The target was a YbaB/EbfC DNA-binding family protein from Pseudonocardia thermophila.

Target sequence (residues unprefixed): MRRPVAGSAPDAPWTVDELAAAVRERLPEATGVVADRTGTGLVVELAEAEGREARWRLTFPGMLAGLGGEPLTAAALIVRANVQEWCEVRDRYPDGLPGMTVRWFG

Starting antibody Fv (heavy chain H:, light chain L:, each numbered sequentially): VH: DVQLVESGGGLVQPGGSRKLSCAASGFTDDDGYMHWVRQAPEKGLEWVAYISWDGKIIYYADTVKGRFTISRDNPKNTLFLQMTSLRSEDTAMYYCARVLGLFFLSLGALDVWGAGTTVTVSS VL: DIQLTQSPASLAVSLGQRVTISCRASESVIKYGLDALQWYQQKPGQPPKLLIYAAEILHSGVPARFSGSGSGTDFSLNIHPVEEDDIAMYFCQQGRSETVTFGGGTKLEIK

This is the structural model for those sequences.
Amino acid sequence: MRRPVAGSAPDAPWTVDELAAAVRERLPEATGVVADRTGTGLVVELAEAEGREARWRLTFPGMLAGLGGEPLTAAALIVRANVQEWCEVRDRYPDGLPGMTVRWFG
Amino acid sequence: DVQLVESGGGLVQPGGSRKLSCAASGFTDDDGYMHWVRQAPEKGLEWVAYISWDGKIIYYADTVKGRFTISRDNPKNTLFLQMTSLRSEDTAMYYCARVLGLFFLSLGALDVWGAGTTVTVSS
Amino acid sequence: DIQLTQSPASLAVSLGQRVTISCRASESVIKYGLDALQWYQQKPGQPPKLLIYAAEILHSGVPARFSGSGSGTDFSLNIHPVEEDDIAMYFCQQGRSETVTFGGGTKLEIK
């Protein structure tokens, strides 16, 4: 069983892979976008700039399930907005905002 | 499931002080931004102030800067608005409100509102 | 501060008709590629109720006869068909800047 199964809100009109592609198109520094272990949250791997290796892993519990009712483009923009919100304040909140977590790669 | 209950309103004389409280109860722990918004009788909505979940980010409307102080006590899930140097134009219904989840903190959408508490500034 | 101008200030329509309420911002409310523009309904004696966020996204539990459109500086709230329950004040609100502002409100009546 290689792919995680969607959690409590599996009714999205898109797949996680489609969301990942849409997010990366709109946020090139997002080097990875995947479901978390529960299938209800979203994990975004983020580089400092396009073409660089990931420096942060952002985990948004429940976000994937919460986006299930949205069209693909709206879902992608919401993910980007949440990542960019953290990016603007990360010097004050290096470990994340309430309801998300951030891990540093190295 | 989230419920907000304001208290502390009442009649106060010009130049007086009053501290409003907003008790949050119920539910899933979304400790996002909290706002005070007021509405004078038969008037529109006027934003007053907001505070981040940890108290590190605070902004005020120009009309209340230097006179009002927003604060929160997270162990008690309570938001406060300390008002001083009150004027007749501060007479209003005061609402506390919660920003719609972390997913939209930067957009400022207020999805849960209390029923409000009235402050009347009259000589 | 970003100023929001709503129009009209009031209107009266017949049941079943379409209503369009306009909100114009003094500068763009786009943040992170989303419009930080919300619509609220306020019935007499009640607190405001969130209808629409990010210009066009319906909040949970809001009837589909409400819709929002626009981007940047010009926005509309649409109600179709209008029902008696829609008698209320309607406010737009921006959260783009550090200081939050509301539009002046629009009163909807049924004739």

All structures and binding changes here were computed from predicted interfaces, and none was measured.

## Mutant 1

H:Leu102→Ile and H:Phe104→Trp in CDR-H3 were combined with L:Tyr32→Glu in CDR-L1. The leucine had rested on the target's Pro98, the phenylalanine on Ile78, and the tyrosine along a helix at Ala81, Gln84, Glu85 and Glu88, hydrogen-bonding to Arg80 and Glu88.

These replacements produced weaker predicted binding, and the starting design remained the incumbent. The mutant could not be placed reliably on the target. A glutamate facing Glu85 and Glu88 may have been repelled, though any of the replacements could have contributed.

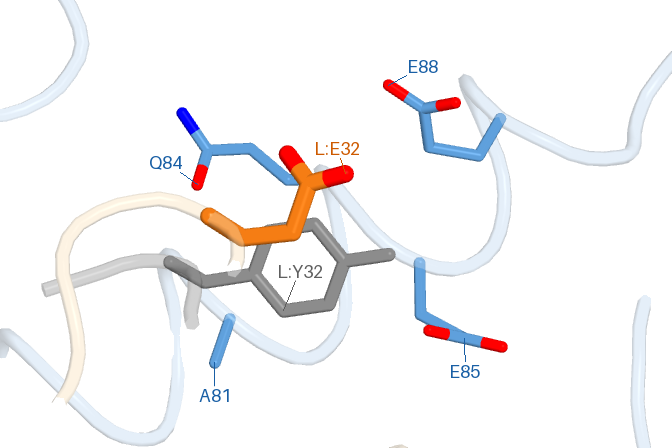
L:Tyr32→Glu near Ala81, Gln84, Glu85 and Glu88, with the old side chain gray, the new one orange and target residues blue. Throughout, dashed lines are the polar contacts of just the one model drawn; a bond that most other predictions lack is treated as absent in the text.

## Mutant 2

H:Asp31→Gln removed a charge from a CDR-H1 position that had no consistent contact with the target.

Following this replacement, predicted binding was essentially unaltered, and the incumbent stayed. The glutamine found no lasting partner either. The pose moved and H:Lys56 lost its backbone hydrogen bond to Arg92, apparently at little cost.

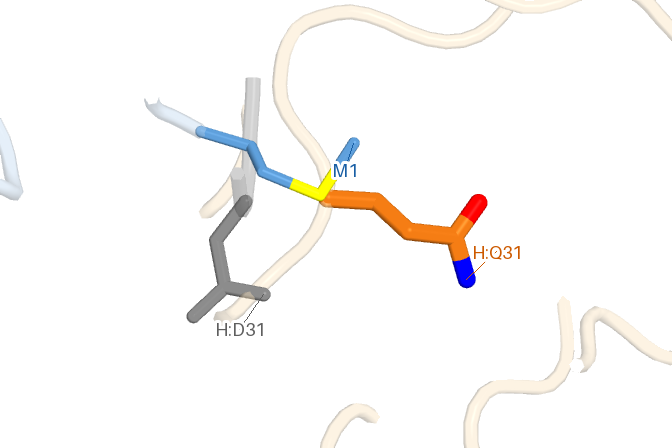
H:Asp31→Gln with the target's Met1.

## Mutant 3

H:Asp31→Tyr, H:Ser106→Gln and L:Gly33→Thr each enlarged a residue. The aspartate had been unengaged, the CDR-H3 serine had packed against and hydrogen-bonded to Glu85, and the CDR-L1 glycine had grazed Leu77 and Arg80.

Relative to the incumbent, the set weakened the modelled association and was dropped. No dependable pose emerged, so crowding against the helix was only a possible explanation.

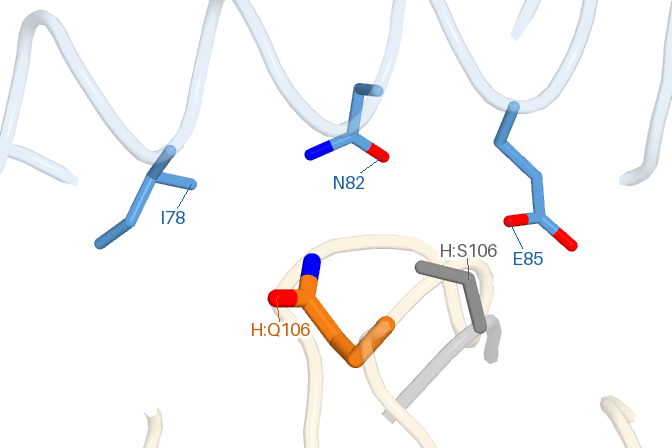
H:Ser106→Gln beside the target's Ile78, Asn82 and Glu85.

## Mutant 4

H:Phe103→Gly removed a CDR-H3 ring that had packed on Met63 and Asn82, at a position that also made a backbone hydrogen bond to Asn82.

Due to this replacement, the predicted interaction was reinforced, and the mutant became the incumbent. The glycine only brushed Asn82, Pro98 and Gly99, but the pose shifted: L:Ile57 reached Ile78, while H:Lys56 lost its bond to Arg92. Less bulk or a more flexible backbone probably let the loop settle differently.

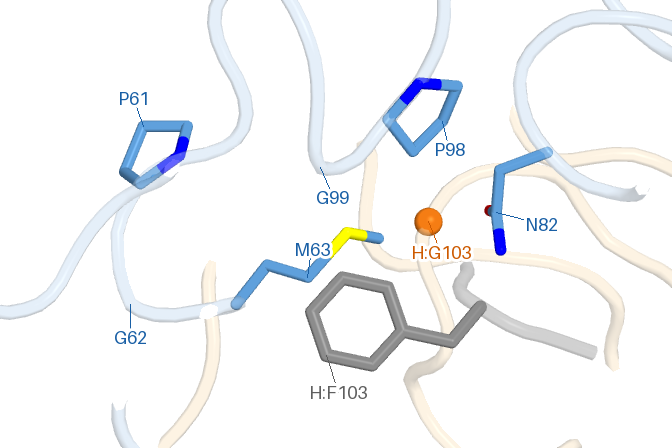
H:Phe103→Gly with the target's Met63, Asn82, Pro98 and Gly99.

## Mutant 5

H:Leu102→Ile, H:Leu105→Tyr and L:Tyr32→Arg came together. In the incumbent, H:Leu102 skimmed Asn82, H:Leu105 lay on Ala81, and L:Tyr32 covered Ala81, Gln84, Glu85 and Glu88.

This mutant was predicted to bind less avidly than the incumbent and was set aside. The arginine kept the tyrosine's packing partners and formed salt bridges with Glu85 and Glu88, while the isoleucine hardly reached Gly66. H:Tyr105 lay on Glu85 instead of Ala81, and H:Ser106 lost a backbone hydrogen bond to Glu85. Exposed salt bridges often pay little and may not have offset the disturbance in CDR-H3.

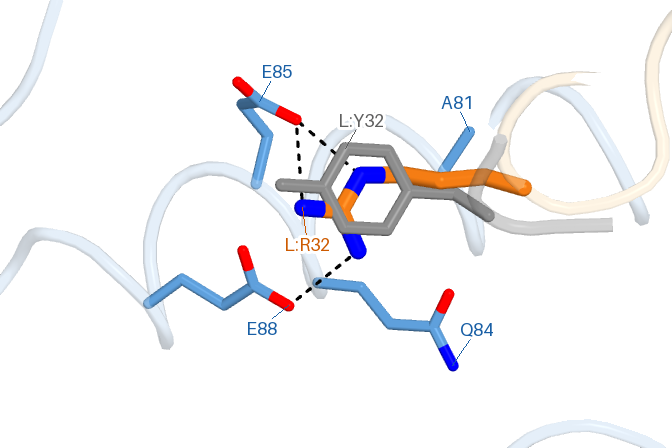
L:Tyr32→Arg beside the target's Ala81, Gln84, Glu85 and Glu88.

## Mutant 6

The replacements were H:Gly101→Lys, H:Phe104→Ile and L:Gly33→Glu. H:Gly101 had no steady partner, and L:Gly33 lay at the fringe of Leu77 and Arg80. H:Phe104 now packed on Glu85 and Leu97 and shared a backbone hydrogen bond with Pro98.

Together they produced much tighter predicted binding, and all were carried forward. The isoleucine nestled among Phe60, Asn82, Glu85, Trp86, Leu97, Gly99 and Met100, its backbone bonding to Asn82. The lysine hydrogen-bonded to the Pro98 backbone, and the glutamate formed a salt bridge with Arg80.

New hydrogen bonds also joined the H:Leu105 backbone to Asn82, L:Tyr32 to Glu85 and L:Tyr53 to Glu70. Contacts of H:Asp54 with Tyr93, H:Ser106 with Glu85 and L:Ile57 with Ile78 were lost. A compact branched side chain plausibly fitted the largely hydrophobic pocket better than a ring, although the gain could not be divided among the replacements.

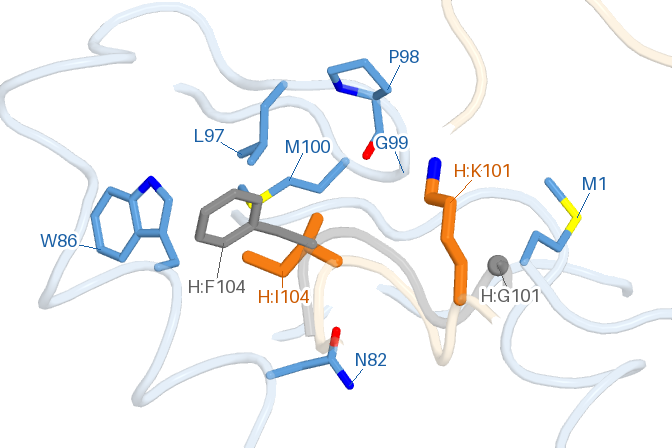
H:Phe104→Ile and H:Gly101→Lys among the target's Asn82, Trp86, Leu97, Pro98, Gly99 and Met100.

## Mutant 7

L:Glu33→Gln, L:Tyr53→Glu and L:Ile57→Tyr altered the light chain alone. The glutamate had paired with Arg80, the framework tyrosine had hydrogen-bonded to Arg2 and Glu70, and the CDR-L2 isoleucine had touched Ala74.

Following these replacements, predicted binding was sharply reduced, and none was kept. The glutamine packed on Leu77 and Arg80 but offered Arg80 only a neutral hydrogen bond. L:Glu53 had no steady contact, and L:Tyr57 lay on Glu70 and Ala74. Losing the salt bridge and the old tyrosine's bonds probably outweighed the added packing.

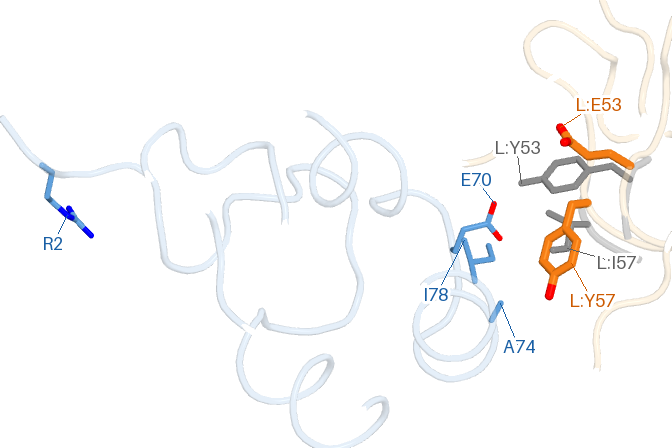
L:Ile57→Tyr and L:Tyr53→Glu with the target's Arg2, Glu70, Ala74 and Ile78.

## Mutant 8

H:Ile104→Asp was paired with L:Tyr32→Phe. The isoleucine had filled the pocket by Trp86, and the tyrosine had lain along the helix, hydrogen-bonded to Glu85.

Relative to the incumbent, the pair greatly weakened the modelled association and was discarded. The aspartate kept the backbone bond to Asn82 but lost Phe60 and Trp86 and brought a negative charge close to Glu85. The phenylalanine preserved the packing without the hydrogen bond, and H:Trp53 left Leu97. Burying a carboxylate beside another was the likeliest cost.

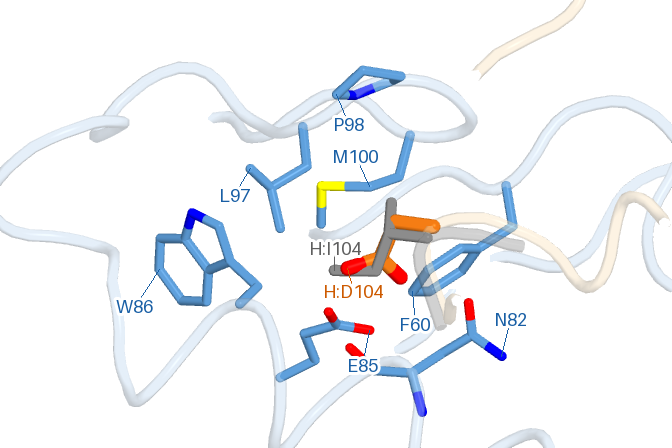
H:Ile104→Asp among the target's Phe60, Asn82, Glu85, Trp86, Leu97 and Met100.

## Mutant 9

This mutant carried H:Trp53→Phe, H:Lys101→Met and H:Leu105→Ser. The CDR-H2 tryptophan had covered Tyr93, Leu97 and Pro98 in a target loop, and the lysine had bonded to the Pro98 backbone. The leucine had packed on Ala81, with a backbone bond to Asn82.

Due to these replacements, the predicted interaction was severely undermined, and the incumbent stood. The phenylalanine kept the same neighbours, but methionine, lacking the lysine's amino group, found no partner. The serine touched Ala81 and Asn82 without the backbone bond. The missing hydrogen bonds offered the clearest explanation.

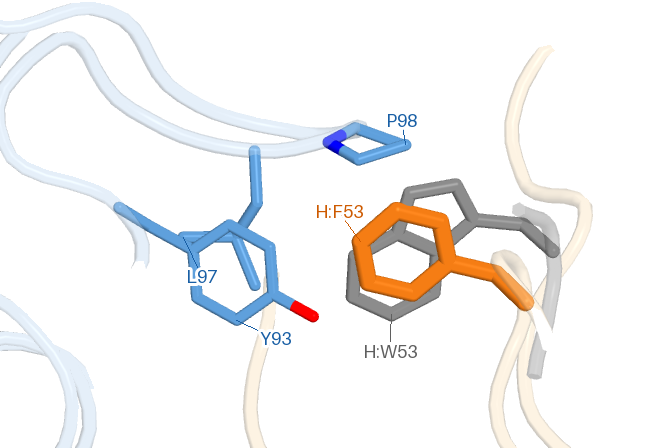
H:Trp53→Phe against the target's Tyr93, Leu97 and Pro98.

## Mutant 10

H:Gly26→Asp in CDR-H1 accompanied H:Leu100→Val and H:Ile104→Leu. The glycine had been free of the target, H:Leu100 had touched Arg2, and the isoleucine had occupied the pocket.

The mutant was predicted to bind far less avidly than the incumbent and was not kept. The pose shifted, leaving none of the new residues in steady contact. H:Leu105 lost its bond to Asn82, L:Tyr32 switched its hydrogen bond from Glu85 to Glu88, and H:Leu102 met Met63. The pocket may have required isoleucine's particular branching, but the other replacements could also have displaced the loop.

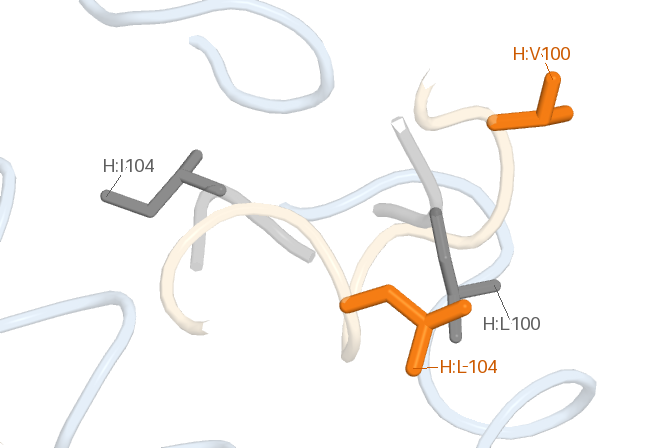
H:Ile104→Leu and H:Leu100→Val, with the incumbent laid onto the mutant's pose and no target residues drawn.

## Mutant 11

H:Lys101→Arg and H:Leu105→Ala changed the residue bonded to the Pro98 backbone and the one that lay on Ala81 and bonded to Asn82.

They produced much weaker predicted binding and were dropped. Despite its charge, the arginine made no steady contact, and the alanine merely grazed Glu85. H:Ile104 lost its packing on Glu85 and L:Tyr53 its bond to Glu70, while L:Tyr32 switched to Glu88 and H:Ser106 regained Glu85. Lysine's geometry, leucine's bulk or both seemed to help seat the loop.

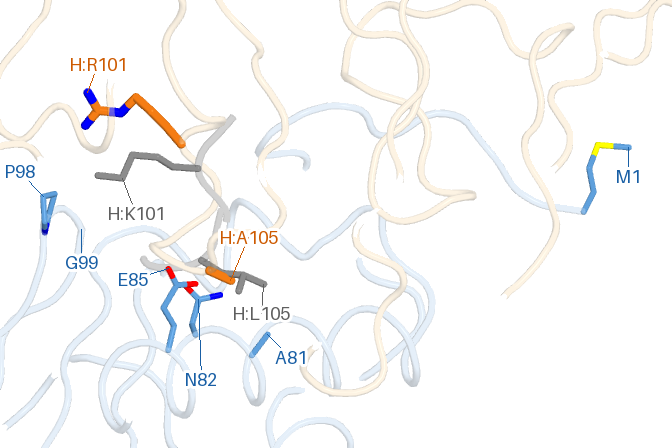
H:Leu105→Ala and H:Lys101→Arg with the target's Ala81, Asn82, Glu85, Pro98 and Gly99.

## Mutant 12

H:Gly103→Thr added a side chain where glycine had lightly touched Met1, Met63, Asn82, Pro98 and Gly99.

Following this replacement, predicted binding was reduced, so glycine stayed. The threonine packed on Phe60 and Met63, but L:Tyr53 lost its bond to Glu70, and L:Tyr32 traded its bond to Glu85 for a backbone bond to Arg80. As with the original phenylalanine, a side chain here appeared to gain local packing at the expense of the overall fit.

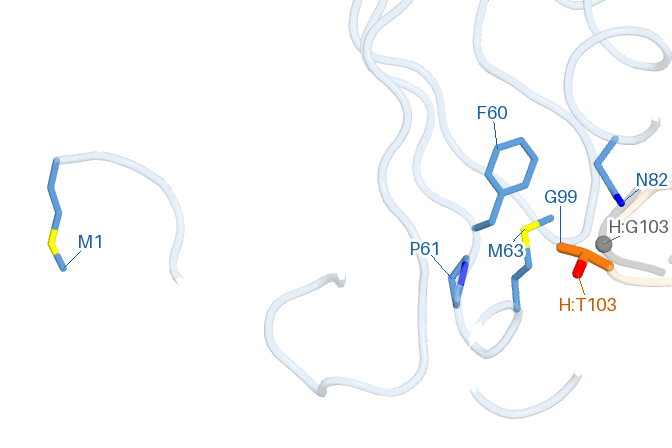
H:Gly103→Thr near the target's Phe60, Met63, Asn82 and Gly99.

## Mutant 13

H:Leu102→Ile was combined with L:Ile57→Met. The leucine had contributed a backbone hydrogen bond to Asn82, and the light-chain isoleucine had packed on Ala74.

Relative to the incumbent, the pair strengthened the modelled association, and both were carried forward. H:Ile102 kept the backbone bond and added packing on Ile78, while the longer methionine spanned Ala74 and Ile78. Covering Ile78 from both chains was the likely benefit. H:Ile102 had also appeared in mutants 1 and 5, so any advantage it gave probably depended on its surroundings.

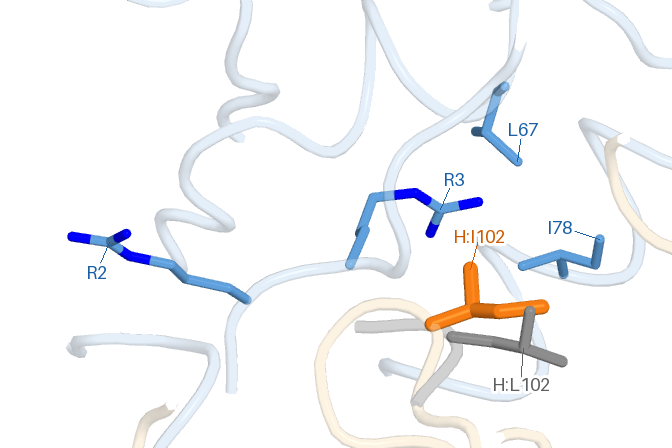
H:Leu102→Ile with the target's Arg2, Arg3, Leu67 and Ile78.

## Mutant 14

L:Tyr32→Arg came with the reversion L:Met57→Ile. The tyrosine had packed from Ala81 to Glu88 and bonded to Glu85, and the methionine had covered Ala74 and Ile78.

Due to these replacements, the predicted interaction was undermined, and the incumbent was retained. The arginine preserved the packing partners and formed a salt bridge with Glu85, but the isoleucine scarcely reached Glu70 and Ile78. Lost hydrophobic cover, the missing ring or both could have been responsible.

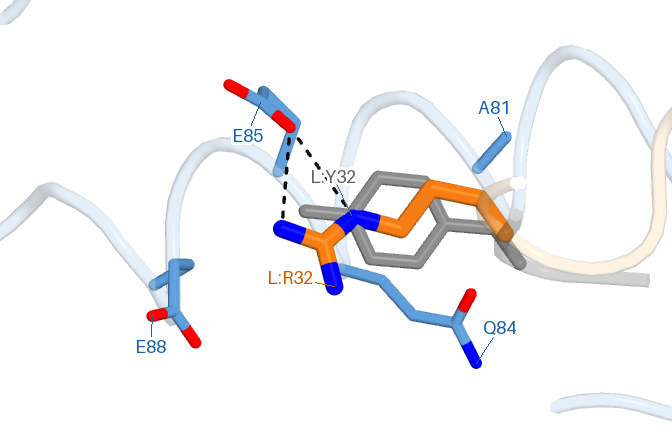
L:Tyr32→Arg against the target's Ala81, Gln84, Glu85 and Glu88.

## Mutant 15

H:Gly32→Glu in CDR-H1 and H:Val99→Asp in CDR-H3 put acids at positions with no steady target contact, while H:Ile104→Gly removed the side chain in the pocket.

This mutant was predicted to bind far less avidly than the incumbent and was discarded. Neither acid engaged the target, and the glycine kept only the backbone bond to Asn82. H:Lys101 let go of Pro98, L:Tyr32 switched to Glu88, and H:Leu105 picked up Glu85. The emptied pocket was the most evident cause, though the acids may also have disturbed the loops.

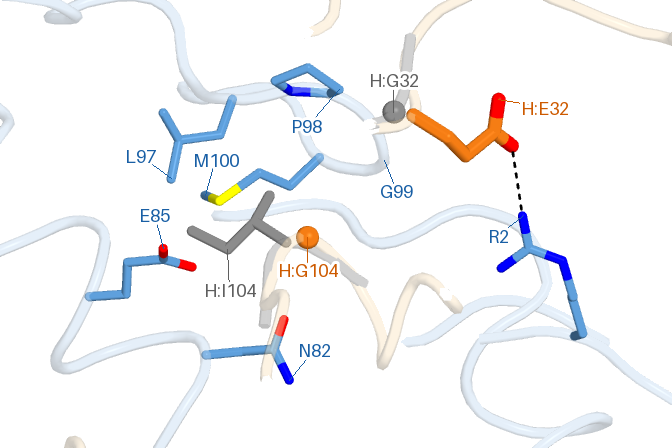
H:Ile104→Gly and H:Gly32→Glu with the target's Arg2, Asn82, Glu85, Leu97 and Met100.

## Mutant 16

H:Lys101→Thr and H:Ile104→Gly replaced the lysine bonded to Pro98 and the isoleucine packed against Trp86, Leu97 and Met100.

The pair produced much weaker predicted binding and was not adopted. The threonine made no steady contact, and the glycine again held only the backbone bond to Asn82. H:Leu105 gained packing on Asn82, and L:Tyr32 moved its bond to Glu88. Backbone bonding apparently could not compensate for losing both side chains.

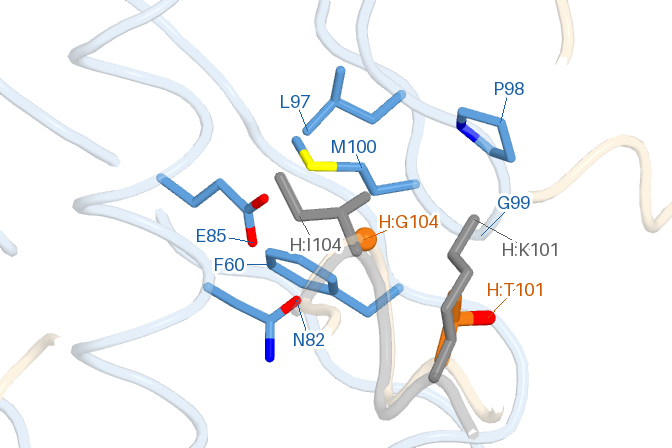
H:Ile104→Gly and H:Lys101→Thr with the target's Phe60, Asn82, Glu85, Leu97, Pro98 and Met100.

## The design and its target

Mutant 13 was the best overall, with a confidently modelled interface and far stronger predicted binding than the start. It carried H:Gly101→Lys, H:Leu102→Ile, H:Phe103→Gly, H:Phe104→Ile, L:Gly33→Glu and L:Ile57→Met.

Final sequence: VH: DVQLVESGGGLVQPGGSRKLSCAASGFTDDDGYMHWVRQAPEKGLEWVAYISWDGKIIYYADTVKGRFTISRDNPKNTLFLQMTSLRSEDTAMYYCARVLKIGILSLGALDVWGAGTTVTVSS VL: DIQLTQSPASLAVSLGQRVTISCRASESVIKYELDALQWYQQKPGQPPKLLIYAAEMLHSGVPARFSGSGSGTDFSLNIHPVEEDDIAMYFCQQGRSETVTFGGGTKLEIK

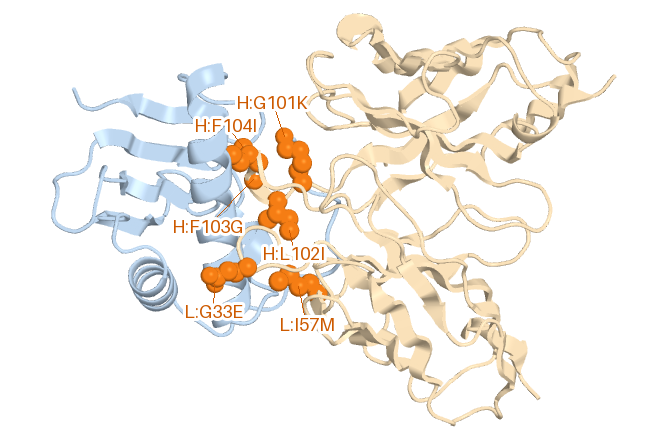
The final complex, with the target pale blue, the binder pale orange and side chains that differ from the start as orange spheres.

The predictions favored a CDR-H3 seated between the target's Asn82 helix and Pro98 loop. H:Ile104 filled the pocket by Trp86, Leu97 and Met100, and the backbones of H:Ile102, H:Ile104 and H:Leu105 bonded to Asn82. Lysine at H:101 reached the Pro98 backbone, leucine at H:105 covered Ala81, and glycine suited H:103.

Around this core, they favored hydrophobic cover for Ala74, Leu77 and Ile78 from L:Met57, L:Leu34 and H:Ile102, and an acid at L:33 facing Arg80. Tyrosines at L:32 and L:53 supplied hydrogen bonds to Glu85 and Glu70, while H:Trp53 and H:Asp54 held the Tyr93 loop.

The predictions argued against adding a side chain at H:103, emptying or charging the pocket at H:104, and placing acids near Glu85. Even leucine at H:104 and arginine at H:101 or L:32 appeared only in mutants with weaker predicted binding. Only H:31 and H:103 were varied alone, so the other preferences remained inferences from combined replacements.